Client: The target is the Microbotryum protein BZ3500_MvSof-1268-A1-R1_Chr1-3g01718, or possibly one domain of it: MLMGSLDCLSHGLKLPATAQLVYCSGQIHSENGPGGTVVVQGSTADKTKMIIGNLEKVLKAGGSSLTQLVKVNIYITSFDFFGEMNEIYNELIPNPKPPRTCVCVKDLPFGAQIEIECTGWTED

The starting design is a 92-residue minibinder: GPRRPGMIFIISPQGPLLDANGEPIEPVVLTMEPDEDPDEVLRKLRRLQREQRRKFEEAIAVRDSENLRAGLAQLERDFRRVREIIEAEKRQ

The two are predicted to dock like this:
Amino acid sequence: MLMGSLDCLSHGLKLPATAQLVYCSGQIHSENGPGGTVVVQGSTADKTKMIIGNLEKVLKAGGSSLTQLVKVNIYITSFDFFGEMNEIYNELIPNPKPPRTCVCVKDLPFGAQIEIECTGWTED
Amino acid sequence: GPRRPGMIFIISPQGPLLDANGEPIEPVVLTMEPDEDPDEVLRKLRRLQREQRRKFEEAIAVRDSENLRAGLAQLERDFRRVREIIEAEKRQ
Repeated sequence: MLMGSLDCLSHGLKLPATAQLVYCSGQIHSENGPGGTVVVQGSTADKTKMIIGNLEKVLKAGGSSLTQLVKVNIYITSFDFFGEMNEIYNELIPNPKPPRTCVCVKDLPFGAQIEIECTGWTED
Repeated sequence: GPRRPGMIFIISPQGPLLDANGEPIEPVVLTMEPDEDPDEVLRKLRRLQREQRRKFEEAIAVRDSENLRAGLAQLERDFRRVREIIEAEKRQ
């Protein structure tokens, strides 16, 4: 669901009629290390910043951006992380915020605590 | 039938993984134009999946790791998800 007035939904900056949808695979808080991919250590805030940076790179590869989000899905392994994750999310994701779902799951790849996936849009 | 938007699917490793040459494994980008036959897109998807799988298998052969194996498993799940989206478009 897009934010904004009904006028914005029809003609606004939120989703032009000619927009393409950009489906991005999910990202975790990982980086390259000497033995391959490593899960970044640190606070929930540090991890969330890493994930959103990784998402931005994937969106840009599709010609999209953090200002052109349609939907965000968040997967966490404990709700203990939610408050701090949400603070960073609200800081880094531009307004208007896209529709968002957050669910708690048993496990994530590589032992990650947080994974975020998104769908963006772009104009041709 | 109703118009559908063009779609761009970006299938990226979760975090940077390295190929057999030590270079980052790049995202796979697949485009479906509004008028494109979904069966043609599915054929492209299968080709891209085989190519990306081969890249992972070659990397594992050179430098096996839990991260590369997990990355391969995640790759297969992502391709399956994209296939499901494209197949849903056939019903429209």

Where does it sit?

Consultant: All structures here, and the effects of every sequence change, are computed rather than measured. The binder's first strand pairs with the target's strand around Leu21 to Tyr23, backbone to backbone. The following binder loop reaches target Ile28 and Asn32, while its second helix meets target Tyr23, Phe110 and Glu117.

Client: What does P5G+I11A do? The binder's loop residue Pro5 rests on target Leu21, and its Ile11 only grazes target Ser25.

Consultant: Computed binding goes down, and no reliable bound arrangement emerges. Both replacements remove hydrophobic surface and glycine loosens the backbone, but either could be responsible.

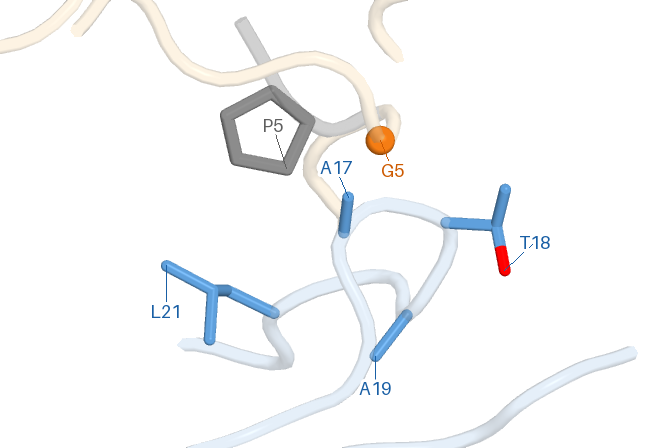
P5G near target Ala17 and Leu21, with the old side chain gray, the new one orange and target residues blue. The close-ups each come from a single predicted structure, whose polar contacts are dashed; the description keeps to bonds found in a majority of the models.

Client: And I8V? Binder Ile8 lies against target Gln20 and Val22, with backbone hydrogen bonds to target Leu21 and Tyr23.

Consultant: It is predicted to be very damaging, leaving the binder's placement uncertain. Valine suits strands but is one carbon shorter, so the packing here probably needs isoleucine's full reach.

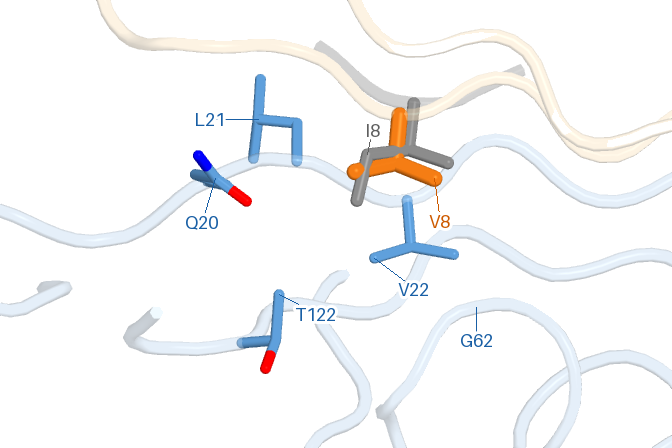
I8V beside target Gln20, Leu21 and Val22.

Client: What about F9W+I10V? Binder Phe9 contacts target Tyr23. Binder Ile10 pairs with target Tyr23 and Ser25 and nestles against target Val22, Val58, Ala61 and Gly62.

Consultant: Predicted affinity is lower. Trp9 keeps the tyrosine contact and Val10 keeps the pairing, but the valine no longer reaches target Val22 or Gly62. Poorer filling of that hydrophobic patch may be the cost, though the bulkier tryptophan could contribute.

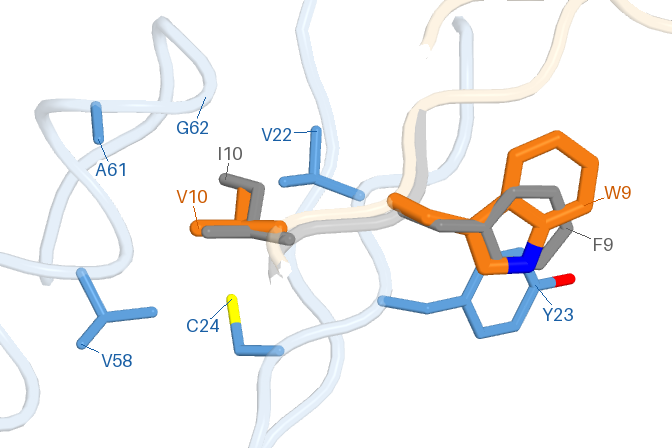
F9W+I10V with target Val22, Tyr23, Val58, Ala61 and Gly62.

Client: In the binder's second helix, Asn67 hydrogen-bonds to the backbone of target Thr37 and touches target Phe110. How does N67Q fare?

Consultant: It is predicted to be tolerated, with no real gain, so the starting design remains the running best. The longer amide still meets target Phe110 but loses the hydrogen bond, which therefore seems dispensable.

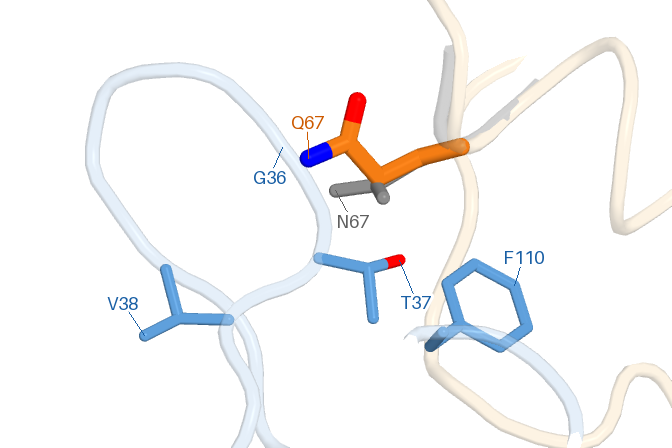
N67Q near target Thr37 and Phe110.

Client: How about Q14A+P16D in the binder loop? Gln14 touches target Ile28 and hydrogen-bonds to target Glu115, while Pro16 leans on target Asn32.

Consultant: Computed binding hardly moves, and neither replacement is kept. Ala14 gives up the glutamate bond but contacts target Ile28 and Phe110 and bonds through its backbone to target Thr37. Asp16 forms hydrogen bonds with target Asn32. A loss and a gain may be cancelling.

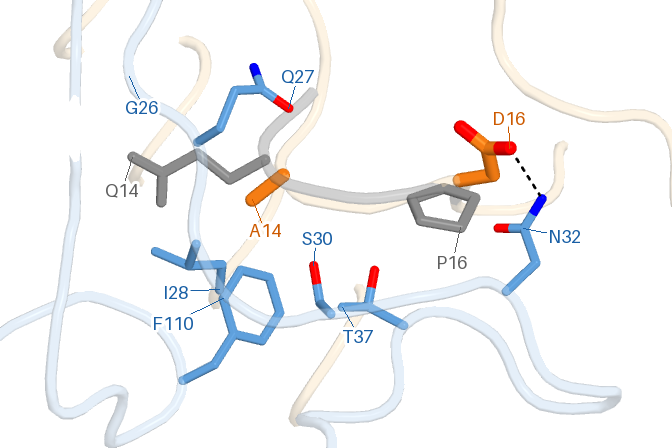
Q14A+P16D among target Ile28, Asn32, Thr37 and Phe110.

Client: What of I8V+R77W? Binder Ile8 packs against target Gln20 and Val22, and binder Arg77 just brushes target Pro109.

Consultant: The pair is predicted to weaken binding greatly, with no dependable docking. I8V does that alone, so we learn little about the tryptophan.

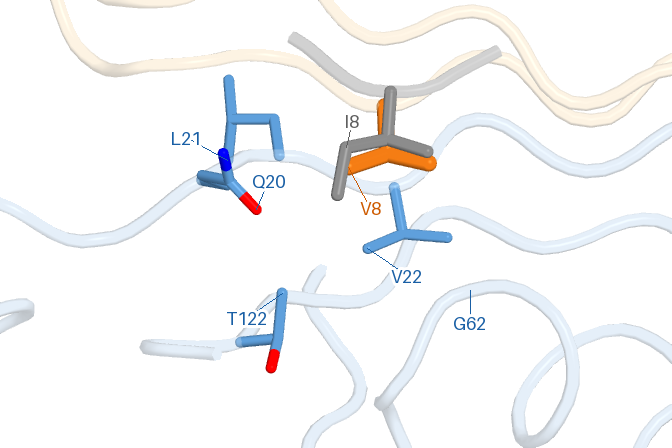
I8V next to target Gln20 and Val22.

Client: And L18I+R81H? Binder Leu18 has no lasting contact with the target, whereas binder Arg81 forms a salt bridge with target Glu117.

Consultant: Predicted affinity is far lower, and the complex is poorly defined. Histidine is shorter and mostly neutral, so it probably cannot keep the bridge, although an effect of Ile18 on the loop remains possible.

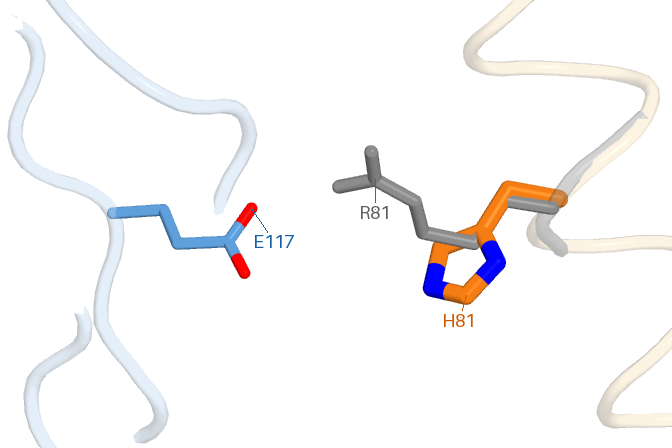
R81H with target Glu117.

Client: What happens with I8L+G71A? Binder Ile8 sits on target Gln20 and Val22, and binder Gly71 is only marginally in touch with target Phe110.

Consultant: Computed binding goes down, without a trustworthy pose. Leucine matches isoleucine's size but branches differently, suggesting that shape matters too. The added methyl at binder position 71 could also be at fault.

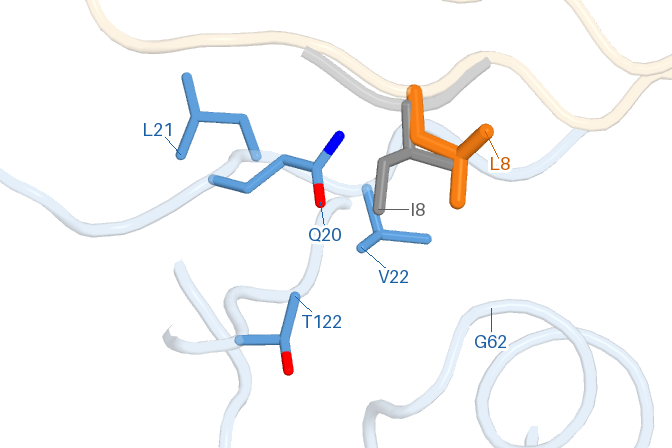
I8L near target Gln20, Val22 and Gly62.

Client: Binder Met7, in the pairing strand, lies on target Tyr23. What does M7V do?

Consultant: It is predicted to be severely damaging, and the binder finds no convincing position. Methionine's long, flexible chain can drape over the target's strand, which a short, branched valine presumably cannot.

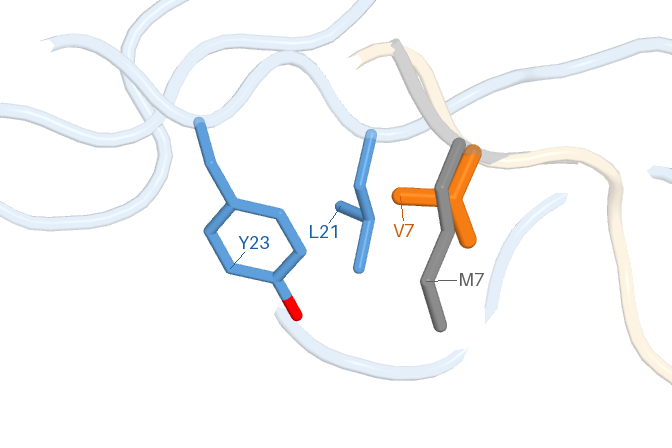
M7V beside target Leu21 and Tyr23.

Client: And I8T+F9V? These binder residues cover target Gln20 and Val22, and target Tyr23, respectively.

Consultant: Computed binding drops sharply, leaving no credible complex. Threonine is smaller and more polar than isoleucine, and valine lacks the aromatic ring. Both probably thin the hydrophobic packing, but their shares cannot be separated.

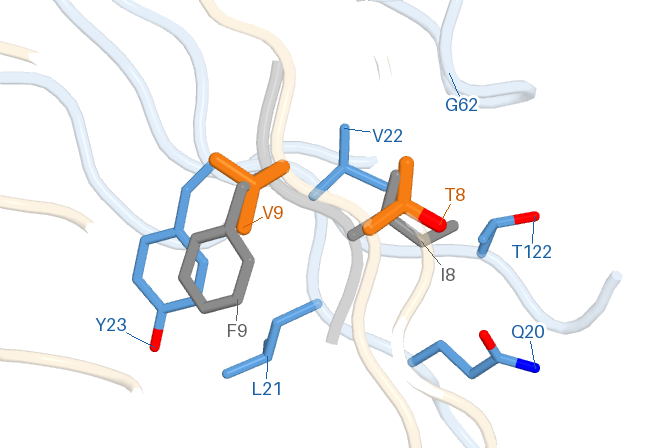
I8T+F9V along target Gln20, Val22 and Tyr23.

Client: How does I11N+N67H compare? Binder Ile11 skims target Ser25, and binder Asn67 meets target Thr37 and Phe110.

Consultant: Predicted affinity is much lower, with the docking unresolved. Since glutamine is tolerated at binder position 67, losing that hydrogen bond is an unlikely explanation. Asparagine may destabilize the binder's strand, or the histidine ring may fit badly.

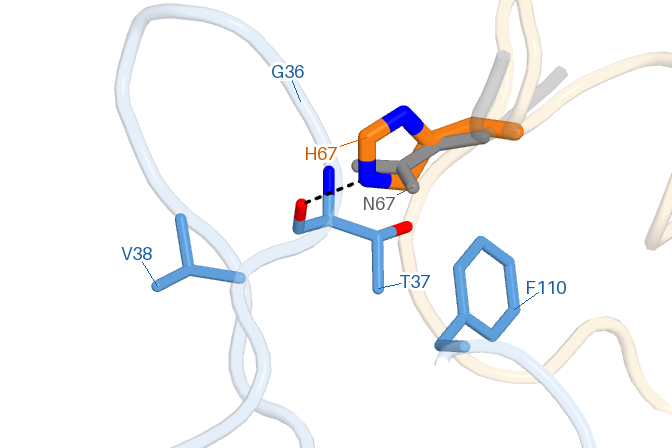
N67H near target Thr37 and Phe110.

Client: What about P16N, where the binder's proline rests against target Asn32?

Consultant: It is predicted to strengthen binding greatly, and this design becomes the running best. Asn16 stays against target Asn32 and makes backbone hydrogen bonds to it and to target Thr37. Binder Ser12 also gains contact with target Val58. Replacing proline frees a backbone NH and may let the loop settle. Aspartate frees it too, so the earlier neutral result might reflect its charge or the accompanying Q14A.

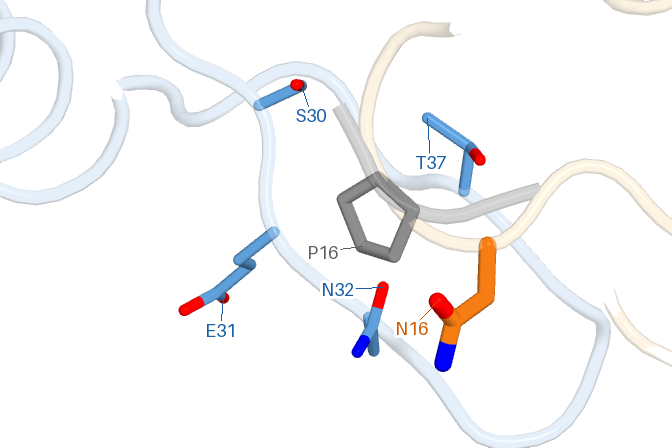
P16N with target Asn32 and Thr37.

Client: On that new running best, binder Leu17 packs against target Thr37. What does L17H do?

Consultant: Computed binding falls steeply. His17 makes only glancing contact with target Thr37 and Phe110, and binder Ser12 leaves target Val58. A polar ring seems a poor substitute for leucine in seating this loop.

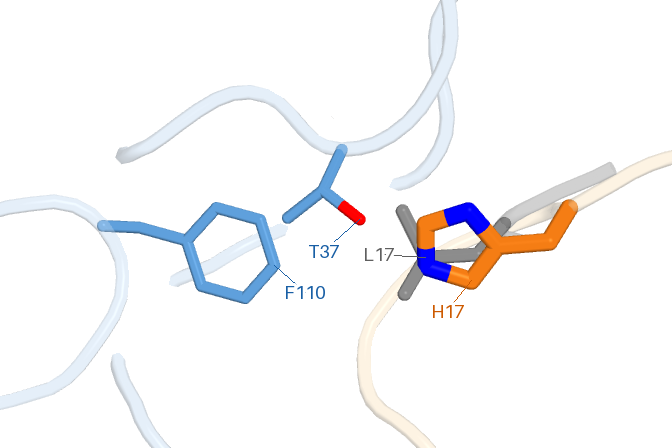
L17H between target Thr37 and Phe110.

Client: And I11Q+Q14A? Binder Ile11 grazes target Ser25. Binder Gln14 now hydrogen-bonds to the backbones of target Gly26 and Ile28 and contacts target Gln27, Thr37 and Phe110.

Consultant: Together they are predicted to be highly damaging. Ala14 loses the bonds to target Gly26 and Ile28, while Gln11 remains peripheral. Those bonds may matter more in this loop arrangement than at the start, but every design replacing binder Ile11 also ranks lower, so the cause stays open.

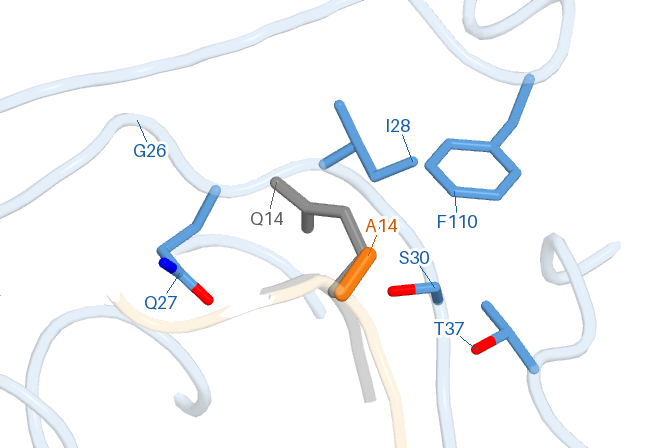
Q14A by target Gly26, Gln27 and Ile28.

Client: What about R77I? In the running best, binder Arg77 lies on target Pro109 and forms a salt bridge with target Glu115.

Consultant: Predicted affinity is far lower. Ile77 makes no persistent target contact. Binder Arg81 picks up target Glu115 but apparently cannot compensate, suggesting this position needs both length and positive charge.

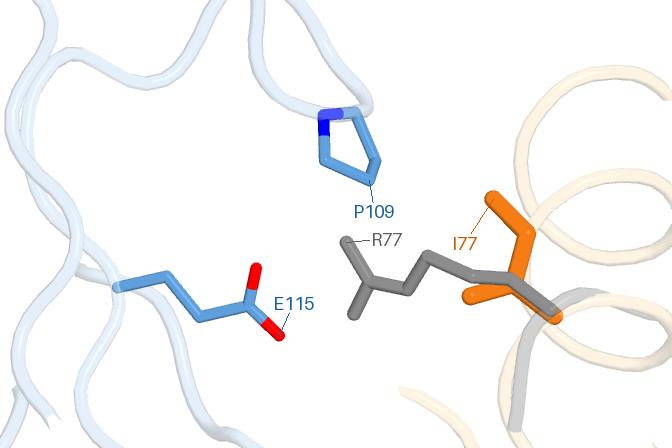
R77I near target Pro109 and Glu115.

Client: Binder Gly6, just before the strand, makes a backbone hydrogen bond with target Leu21. How does G6P fare?

Consultant: It is predicted to weaken binding substantially. Pro6 keeps that bond and adds contact with target Gln20, but binder Met7 loses target Leu21 and binder Ile10 loses target Ala61. The contacts hardly explain so large a drop; proline's rigidity may strain the entry to the strand.

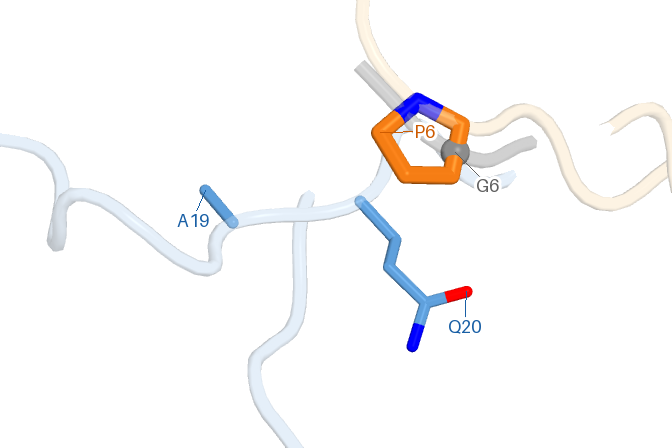
G6P beside target Ala19 and Gln20.

Client: And Q14A+R81E? Binder Gln14 bonds to the target loop at Gly26 and Ile28, while binder Arg81 touches target Tyr23 and bridges to target Glu117.

Consultant: Computed binding goes down a long way. Ala14 barely reaches target Gln27 and Ser30, and Glu81 puts a negative charge near target Glu117. Repulsion is a plausible cause, as is the lost loop anchoring.

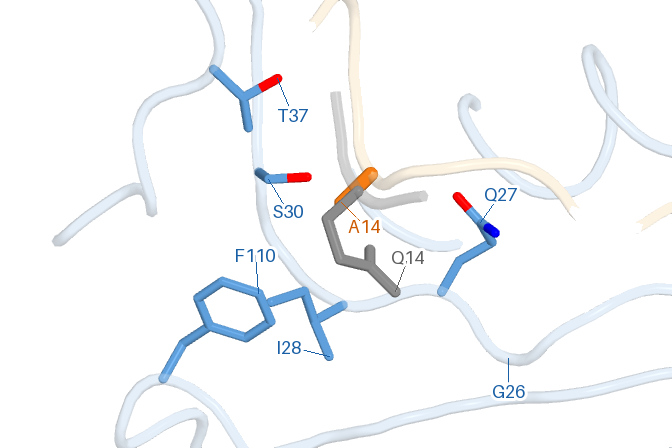
Q14A near target Gly26, Ile28 and Ser30.

Client: What does P5L+A73I do? Binder Pro5 contacts target Leu21, and binder Ala73 has no regular partner on the target.

Consultant: The pair is predicted to be advantageous, and both replacements enter the running best. Leu5 spans target Ala17 and Leu21, while Ile73 only brushes target Pro109. Binder Asn16 also gains hydrogen bonds to the backbones of target Gly33 and Thr37. Leucine's wider hydrophobic contact is an appealing explanation, but neither replacement appears alone.

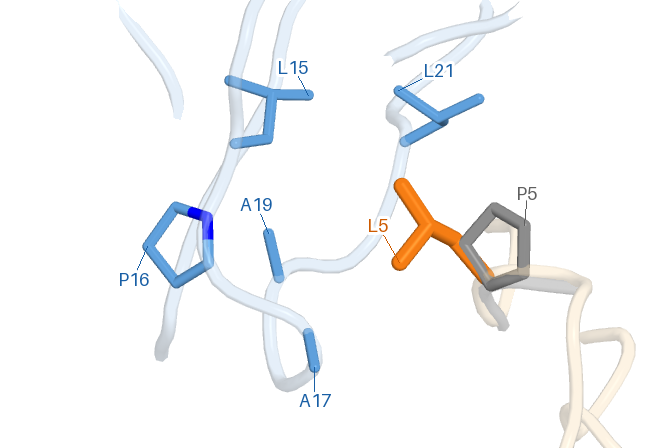
P5L with target Ala17 and Leu21.

Client: Which design is best overall?

Consultant: The one carrying P5L+P16N+A73I, with a confidently modelled interface and far higher predicted affinity than the start: GPRRLGMIFIISPQGNLLDANGEPIEPVVLTMEPDEDPDEVLRKLRRLQREQRRKFEEAIAVRDSENLRAGLIQLERDFRRVREIIEAEKRQ

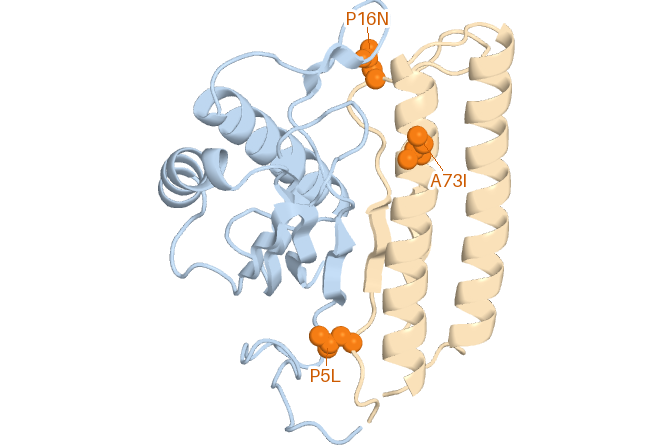
The whole final complex, with the target pale blue, the binder pale orange and side chains that differ from the start as orange spheres.

Client: So what does this target want from a binder?

Consultant: The predictions favor a strand paired with the target from Leu21 to Ser25 and lined with sizeable hydrophobic side chains. That means binder Met7 over target Leu21, Ile8 against target Gln20 and Val22, Phe9 on target Tyr23 and Ile10 toward target Val58. Flexible Gly6 should lead into it, and leucine suits binder position 5, though that evidence comes from a pair.

In the binder loop, they favor Asn16 for hydrogen bonding around target Asn32 and Thr37, hydrophobic Leu17 on target Thr37 and, less certainly, Gln14 reaching the target's backbone. On the helix, Arg77 and Arg81 supply long, positive side chains for target Glu115 and Glu117, while binder position 67 accepts either amide.

They argue against shortening the strand's side chains, proline at binder position 6 or 16, histidine at 17, and removing or reversing those positive charges. Binder Ile11 is safest left alone, although it is only ever replaced alongside another residue.